The target was bacterial phosphoribosyl-AMP cyclohydrolase.

Target sequence: MSDPLLDAADFTDDGLIPAIVQDAETDQVLMMAYMTAETLQETLDTGRMVYWSRSRQERWVKGQTSGHTQTVEEARLDCDGDTLLFRVHQEGGACHTGFRSCFHRRAADDGWTTDGEKVFDPDAVYE

Starting nanobody, numbered sequentially along the chain: QWQLVESGGGLVQAGGSLRLSCTASGFTLSPYFMAWYRQTAGNEREWVAFINTDGWTSYAKSVKGRFTISRDNAKNTVYLQMNSLKPEDTAVYYCATTKIAFLRPANLHWGQGTPVTVSS

This is the structural model for those sequences.
Amino acid sequence: MSDPLLDAADFTDDGLIPAIVQDAETDQVLMMAYMTAETLQETLDTGRMVYWSRSRQERWVKGQTSGHTQTVEEARLDCDGDTLLFRVHQEGGACHTGFRSCFHRRAADDGWTTDGEKVFDPDAVYE
Amino acid sequence: QWQLVESGGGLVQAGGSLRLSCTASGFTLSPYFMAWYRQTAGNEREWVAFINTDGWTSYAKSVKGRFTISRDNAKNTVYLQMNSLKPEDTAVYYCATTKIAFLRPANLHWGQGTPVTVSS
């Protein structure tokens, strides 16, 4: 049987759809990543965010190893059906750099300036 | 008619423990995601804990390490074990359910709530 949620999503020719991920508690945009129909279905079936890594060509469950998980609060589809928005309860950081958000660099007069919330020390994790 | 009924609330001193139960009647819980929320007067309901159909759990930052959600599908019941209680945990506690991972309060099916008071 077809799933109406998946049927409405407009995947690219490569079978991918971008997902914007937002903090359910603060409205901060945390990251953007890609999903397939299979990882979208797994996300909806489990309540935990599952992505597709384009560089590694594999699915990955956010925080499965690190514990920096994302629990789904809400899913939305944009007007063209080609972009997802997830609101999540996030444990720890979205970014391997130690920041809560991957968008921790802001445009400034002399380049990109880091100003996000650091929530763990990546050097302590990767030593 | 199917409904969720919470129980186990009450008055407890800070540092104490309570175990909340949420039992489904009129339907079977096993295919459903379950969550606990809590609400203080004048505020929106705040997410506390989540458990999916496979037993994977997640917790709000304010309760992680102190609260444990669990489910017993044979008893059609979900539990919230609350340890090391603080006055800030005083609230009405609600269980809620959905088949799809939508924890936003407008998308959930709710119980009636059970009040918990933690005295200092």

All structures and binding changes described here were computational predictions, not experimental observations.

## Design 1: position 58

The first mutation was S to D at position 58 in the nanobody's CDR2, where the serine hydrogen-bonded to target T71. Predicted affinity fell sharply, and the starting sequence remained the current lead. The variant could not be placed reliably on the target. Aspartate may have failed to replace the hydroxyl's hydrogen bond while adding a charge that was costly to bury.

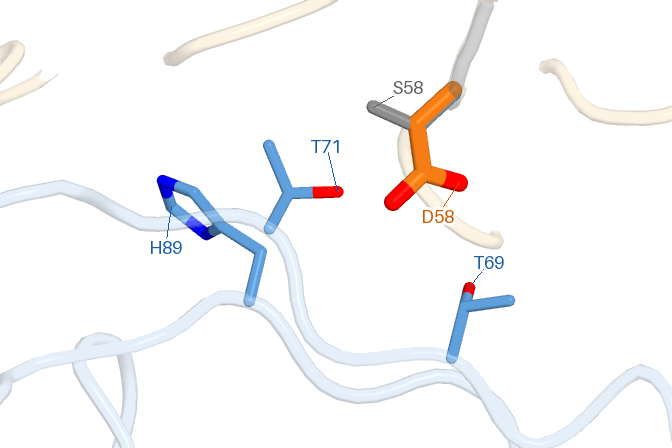
S to D at position 58, overlaid on the earlier complex, with the old side chain gray, the new one orange and target T69, T71 and H89 blue. Throughout, dashed lines are the polar contacts of just the one model drawn; the description keeps to bonds found in a majority of the models.

## Design 2: position 53

T to H at position 53 altered a CDR2 residue that only grazed target D45. The mutation was predicted to be neutral and was not kept. Histidine made the same glancing contact, suggesting that neither side chain contributed much.

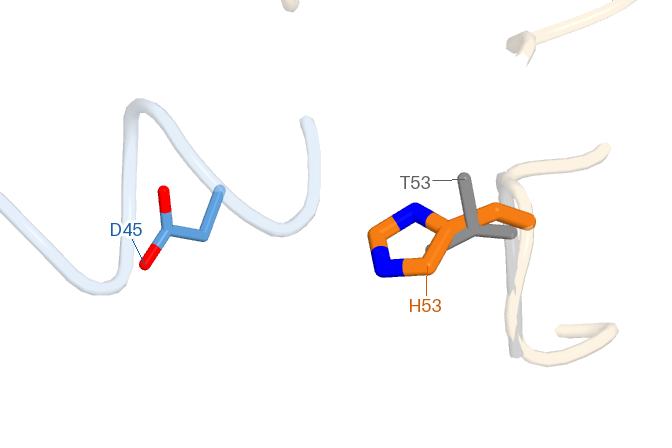
T to H at position 53, with target D45.

## Design 3: position 33

In CDR1, F to Y at position 33 added a hydroxyl to a ring that rested against target D45 and T46. This design was a poorer predicted binder than the current lead. Its binding geometry was uncertain, but the hydroxyl may have been too polar or too bulky for the site.

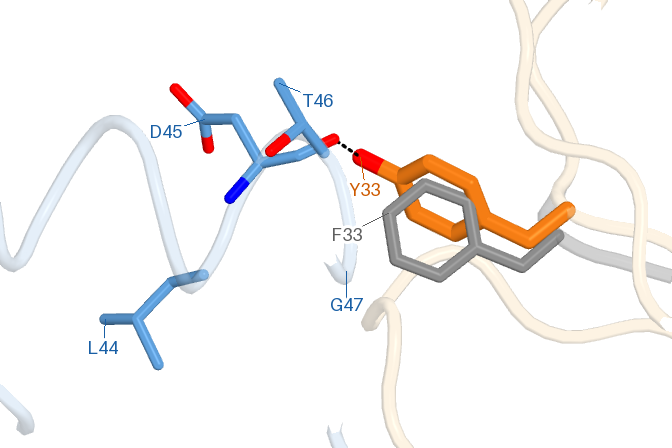
F to Y at position 33, with target L44, D45, T46 and G47.

## Design 4: position 52

N to G at position 52 removed the CDR2 side chain that hydrogen-bonded to the backbone of target T46. The design came out far behind in the prediction, with no dependable model of the complex. Losing that bond was a likely cause, and glycine may also have loosened the loop.

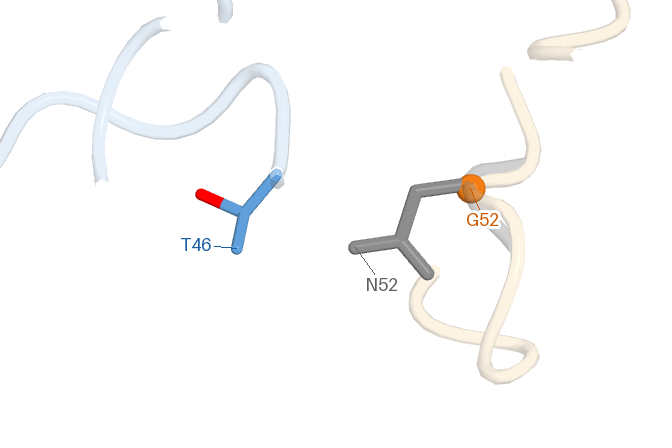
N to G at position 52, overlaid on the earlier complex, with target T46.

## Design 5: position 33

F to K at position 33 put a positive charge in place of the ring lying on target D45 and T46. Predicted affinity was much lower than for the current lead, and no clear binding arrangement emerged. A nearby aspartate does not guarantee a useful salt bridge, and this site probably depended more on nonpolar packing.

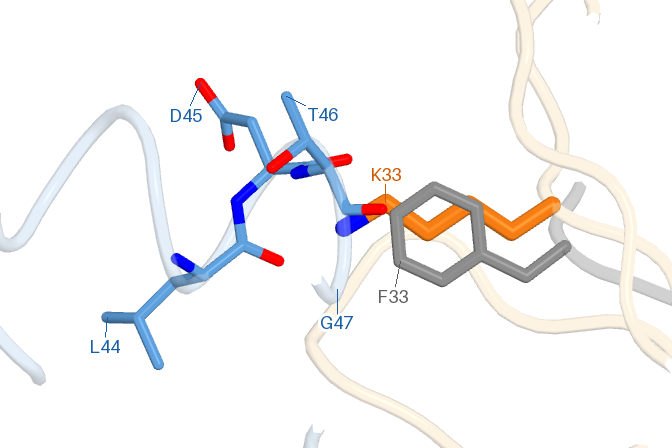
F to K at position 33, with target L44 through G47.

## Design 6: position 50

The mutation F to N at position 50 replaced a CDR2 ring that covered target G47 and T71. It was predicted to be strongly deleterious, leaving the current lead unchanged. The nanobody's placement was unresolved. Because glycine leaves its backbone exposed, a broad ring plausibly fitted over target G47 better than a small polar amide could.

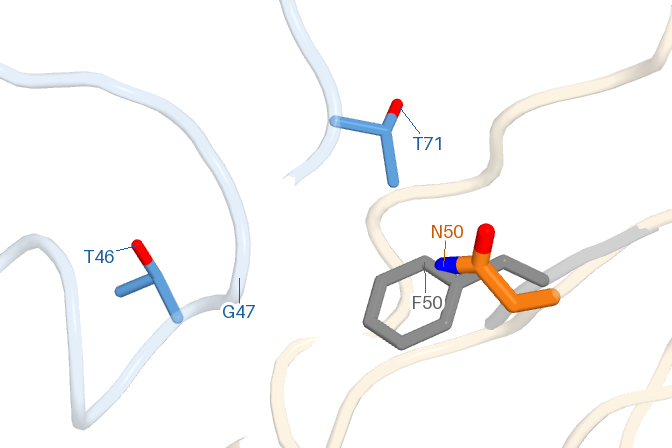
F to N at position 50, overlaid on the earlier complex, with target T46, G47 and T71.

## Design 7: position 102

In CDR3, F to L at position 102 shrank a side chain that packed against target E74 and A75. Predicted affinity rose, and this design became the current lead. Leucine kept the contact with E74 but not A75, while the neighboring binder residue A101 gained a backbone-to-backbone hydrogen bond with target L44. Removing the ring may have let the loop settle more favorably.

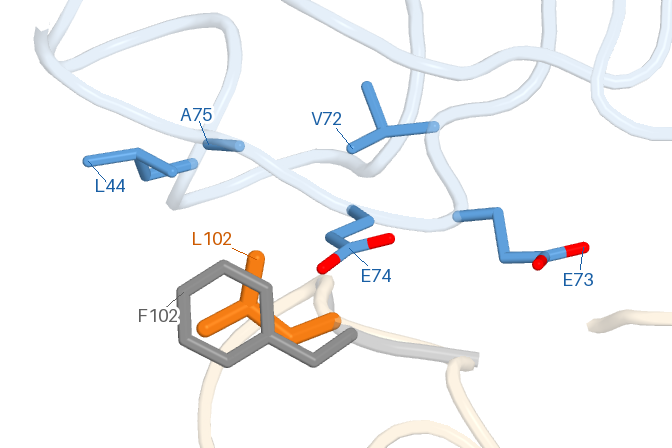
F to L at position 102, with target L44 and V72 through A75.

## Design 8: position 102

L to G at position 102 removed the side chain that leaned on target E74. The result was a far better predicted binder and took over as the current lead.

The backbone of G102 hydrogen-bonded to that of target A75. In the nanobody's framework, Y37 gained a hydrogen bond to target E73, and W47 gained packing against target T71. Meanwhile, binder L103 and R104 lost their backbone hydrogen bonds to E73, and L103 no longer packed against it. Glycine can adopt backbone angles and close approaches that other residues cannot, which probably allowed this exchange of contacts.

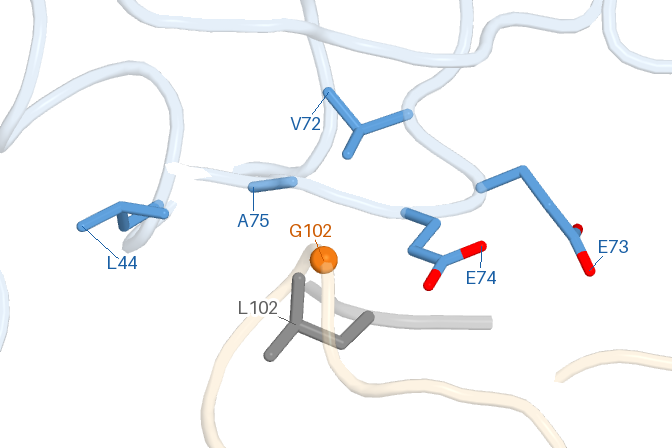
L to G at position 102, with target L44 and V72 through A75.

## Design 9: position 56

W to M at position 56 replaced the CDR2 tryptophan lying against target R48 and T69. The design came out far behind the current lead in the prediction and yielded no trustworthy complex. Hydrophobicity alone was apparently insufficient, perhaps because methionine lacks the flat face that tryptophan can present to an arginine.

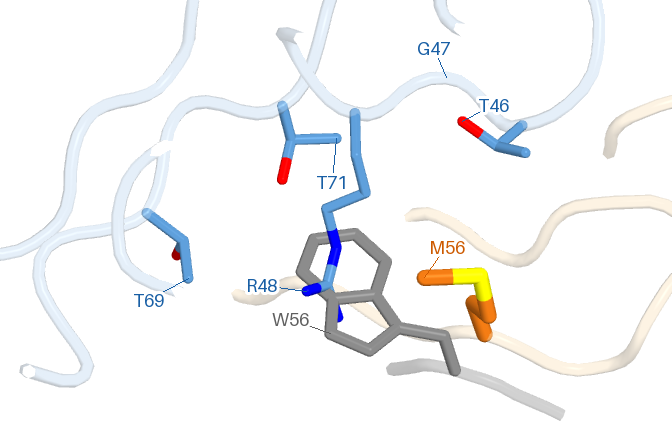
W to M at position 56, with target residues including R48 and T69.

## Design 10: position 101

A to F at position 101 enlarged a CDR3 residue that touched target L44 and V72 and shared a backbone hydrogen bond with L44. Predicted affinity fell, so alanine stayed. The ring packed against target L5 and L44, but the hydrogen bond and the V72 contact disappeared, as did the contact between binder W47 and target T71. The added bulk likely kept the loop from sitting as closely.

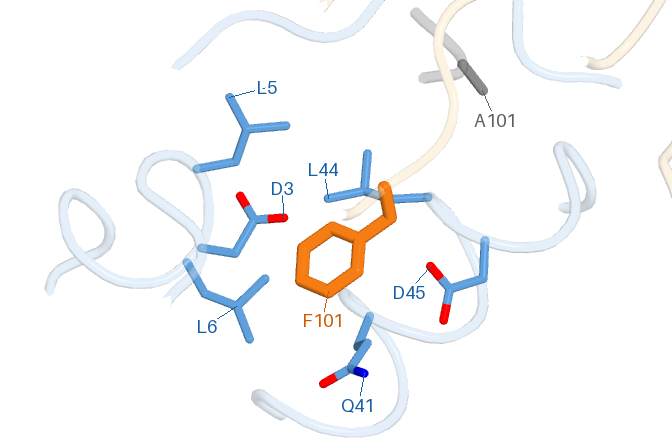
A to F at position 101, with the earlier binder overlaid on the new complex and target residues including L5 and L44.

## Design 11: position 56

W to D at position 56 exchanged the ring system on target R48 and T69 for a short acidic side chain. This was a much poorer predicted binder than the current lead. Aspartate scarcely reached R48, although the backbone of binder T57 gained a hydrogen bond to that arginine. Neither this bond nor the opposite charge seemed to repay the lost packing.

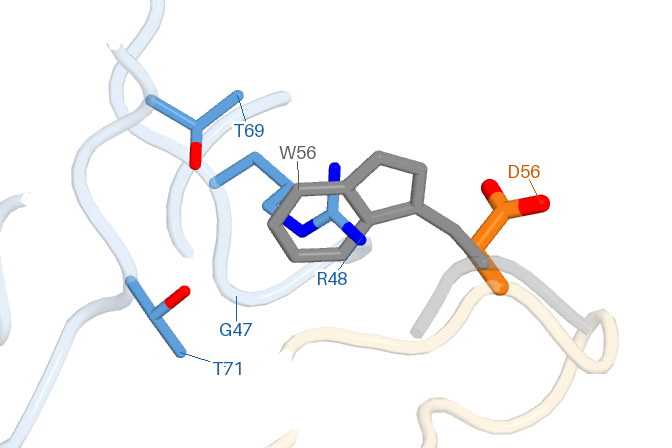
W to D at position 56, with target G47, R48, T69 and T71.

## Design 12: position 33

F to M at position 33 substituted a flexible side chain for the ring contacting target D45 and T46. The mutation was predicted to be beneficial and joined G102 in the current lead. Methionine touched the same residues, so the contacts alone did not explain the gain. It may have fitted more comfortably while staying nonpolar, whereas tyrosine and lysine had introduced polar tips.

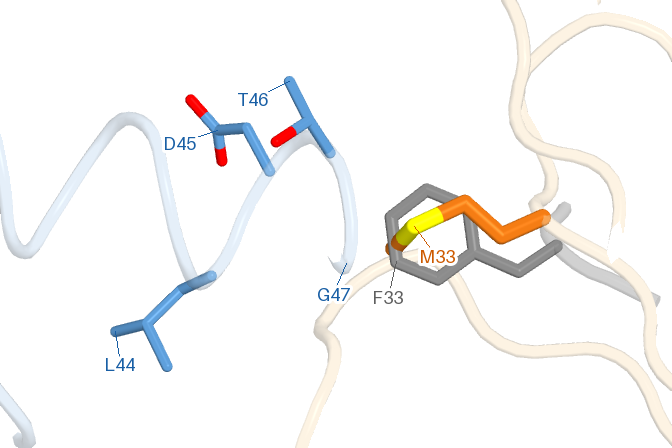
F to M at position 33, with target L44 through G47.

## Design 13: position 56

W to E at position 56 placed a longer acid where tryptophan met target R48 and T69. Predicted affinity dropped far below that of the current lead, and the binding mode was uncertain. Extra reach apparently did not make a negative charge an adequate substitute for the aromatic surface.

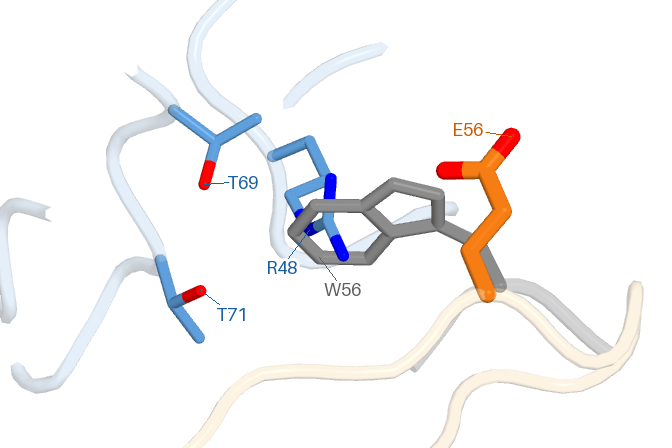
W to E at position 56, with target R48, T69 and T71.

## Design 14: position 56

W to Q at position 56 swapped the same tryptophan, on target R48 and T69, for a neutral amide. The mutation was predicted to be highly deleterious and was discarded. No reliable contacts could be assigned. With nonpolar, acidic and neutral polar replacements all far behind, loss of the large ring was the simplest shared explanation.

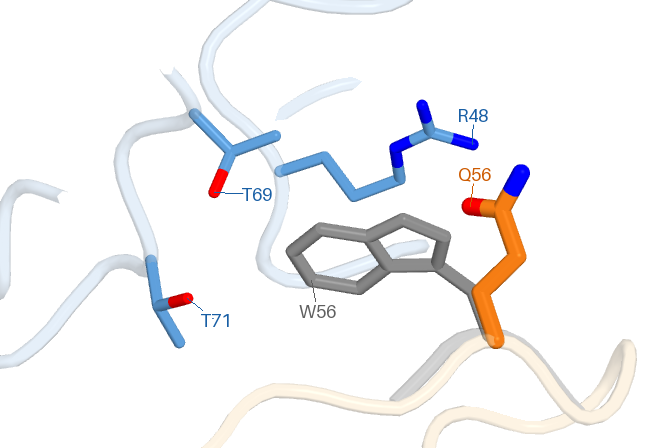
W to Q at position 56, overlaid on the earlier complex, with target R48, T69 and T71.

## Design 15: position 102

G to S at position 102 added a small side chain where the binder's backbone hydrogen-bonded to target A75. Predicted affinity was far lower, and the current lead stood.

The nanobody shifted, leaving serine only brushing target Q41, L44 and D45. Binder A101 lost its hydrogen bond to target L44 and its packing against L44 and V72, while binder N52 and I100 gained packing against target T46 and V72, respectively. Since even serine disrupted the arrangement, it probably required glycine specifically.

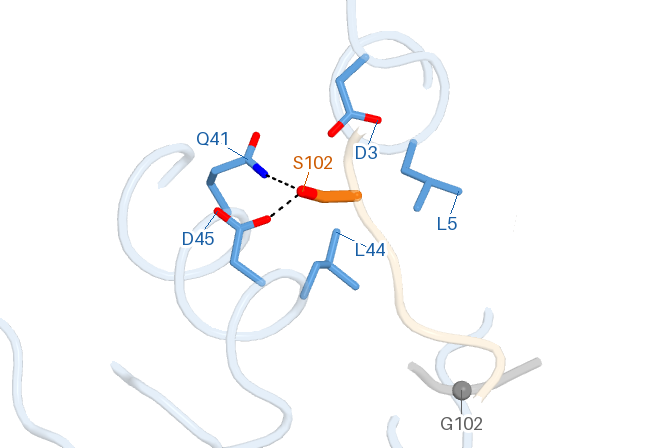
G to S at position 102, with the earlier binder overlaid on the new complex and target residues including Q41, L44 and D45.

## The overall lead and the target's preferences

Design 12 ranked best, carrying F to M at position 33 and F to G at position 102. It was a far better predicted binder than the starting nanobody, and its interface was modelled with confidence.

Final sequence: QWQLVESGGGLVQAGGSLRLSCTASGFTLSPYMMAWYRQTAGNEREWVAFINTDGWTSYAKSVKGRFTISRDNAKNTVYLQMNSLKPEDTAVYYCATTKIAGLRPANLHWGQGTPVTVSS

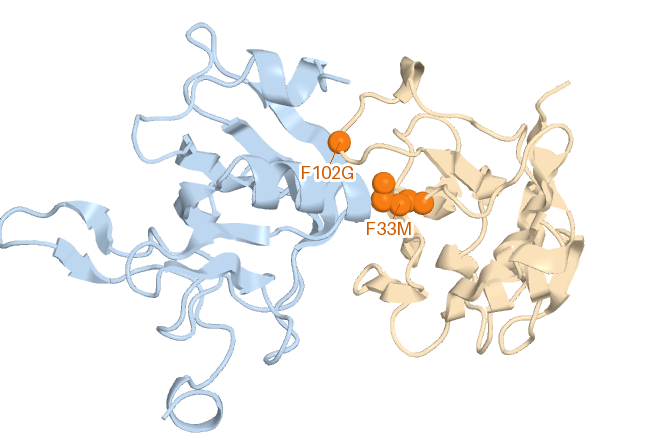
The final complex, with the target pale blue, the binder pale orange and the residues changed from the start as orange spheres.

The predictions favored a CDR2 with aromatic residues for packing and neutral polar ones for hydrogen bonds. Binder F50 lay over target G47 and T71, and binder W56 against target R48 and T69, while binder N52 and S58 bonded to the target's T46 backbone and to T71. At CDR1 position 33 they favored a nonpolar side chain, with methionine the best of those tried. In CDR3 they favored A101 and G102, whose backbones paired with those of target L44 and A75.

The framework also took part, although it was never mutated. Y37 met target E73, W47 packed against target T71 and H89, and K64 formed a salt bridge with target E91.

Position 53 tolerated histidine, but the predictions argued against giving up the rings at 50 and 56, removing the side chain at 52, placing an acid at 58, adding a polar tip at 33, or adding bulk at 101 and 102. Near target D45 and R48, they favored close packing over a complementary charge.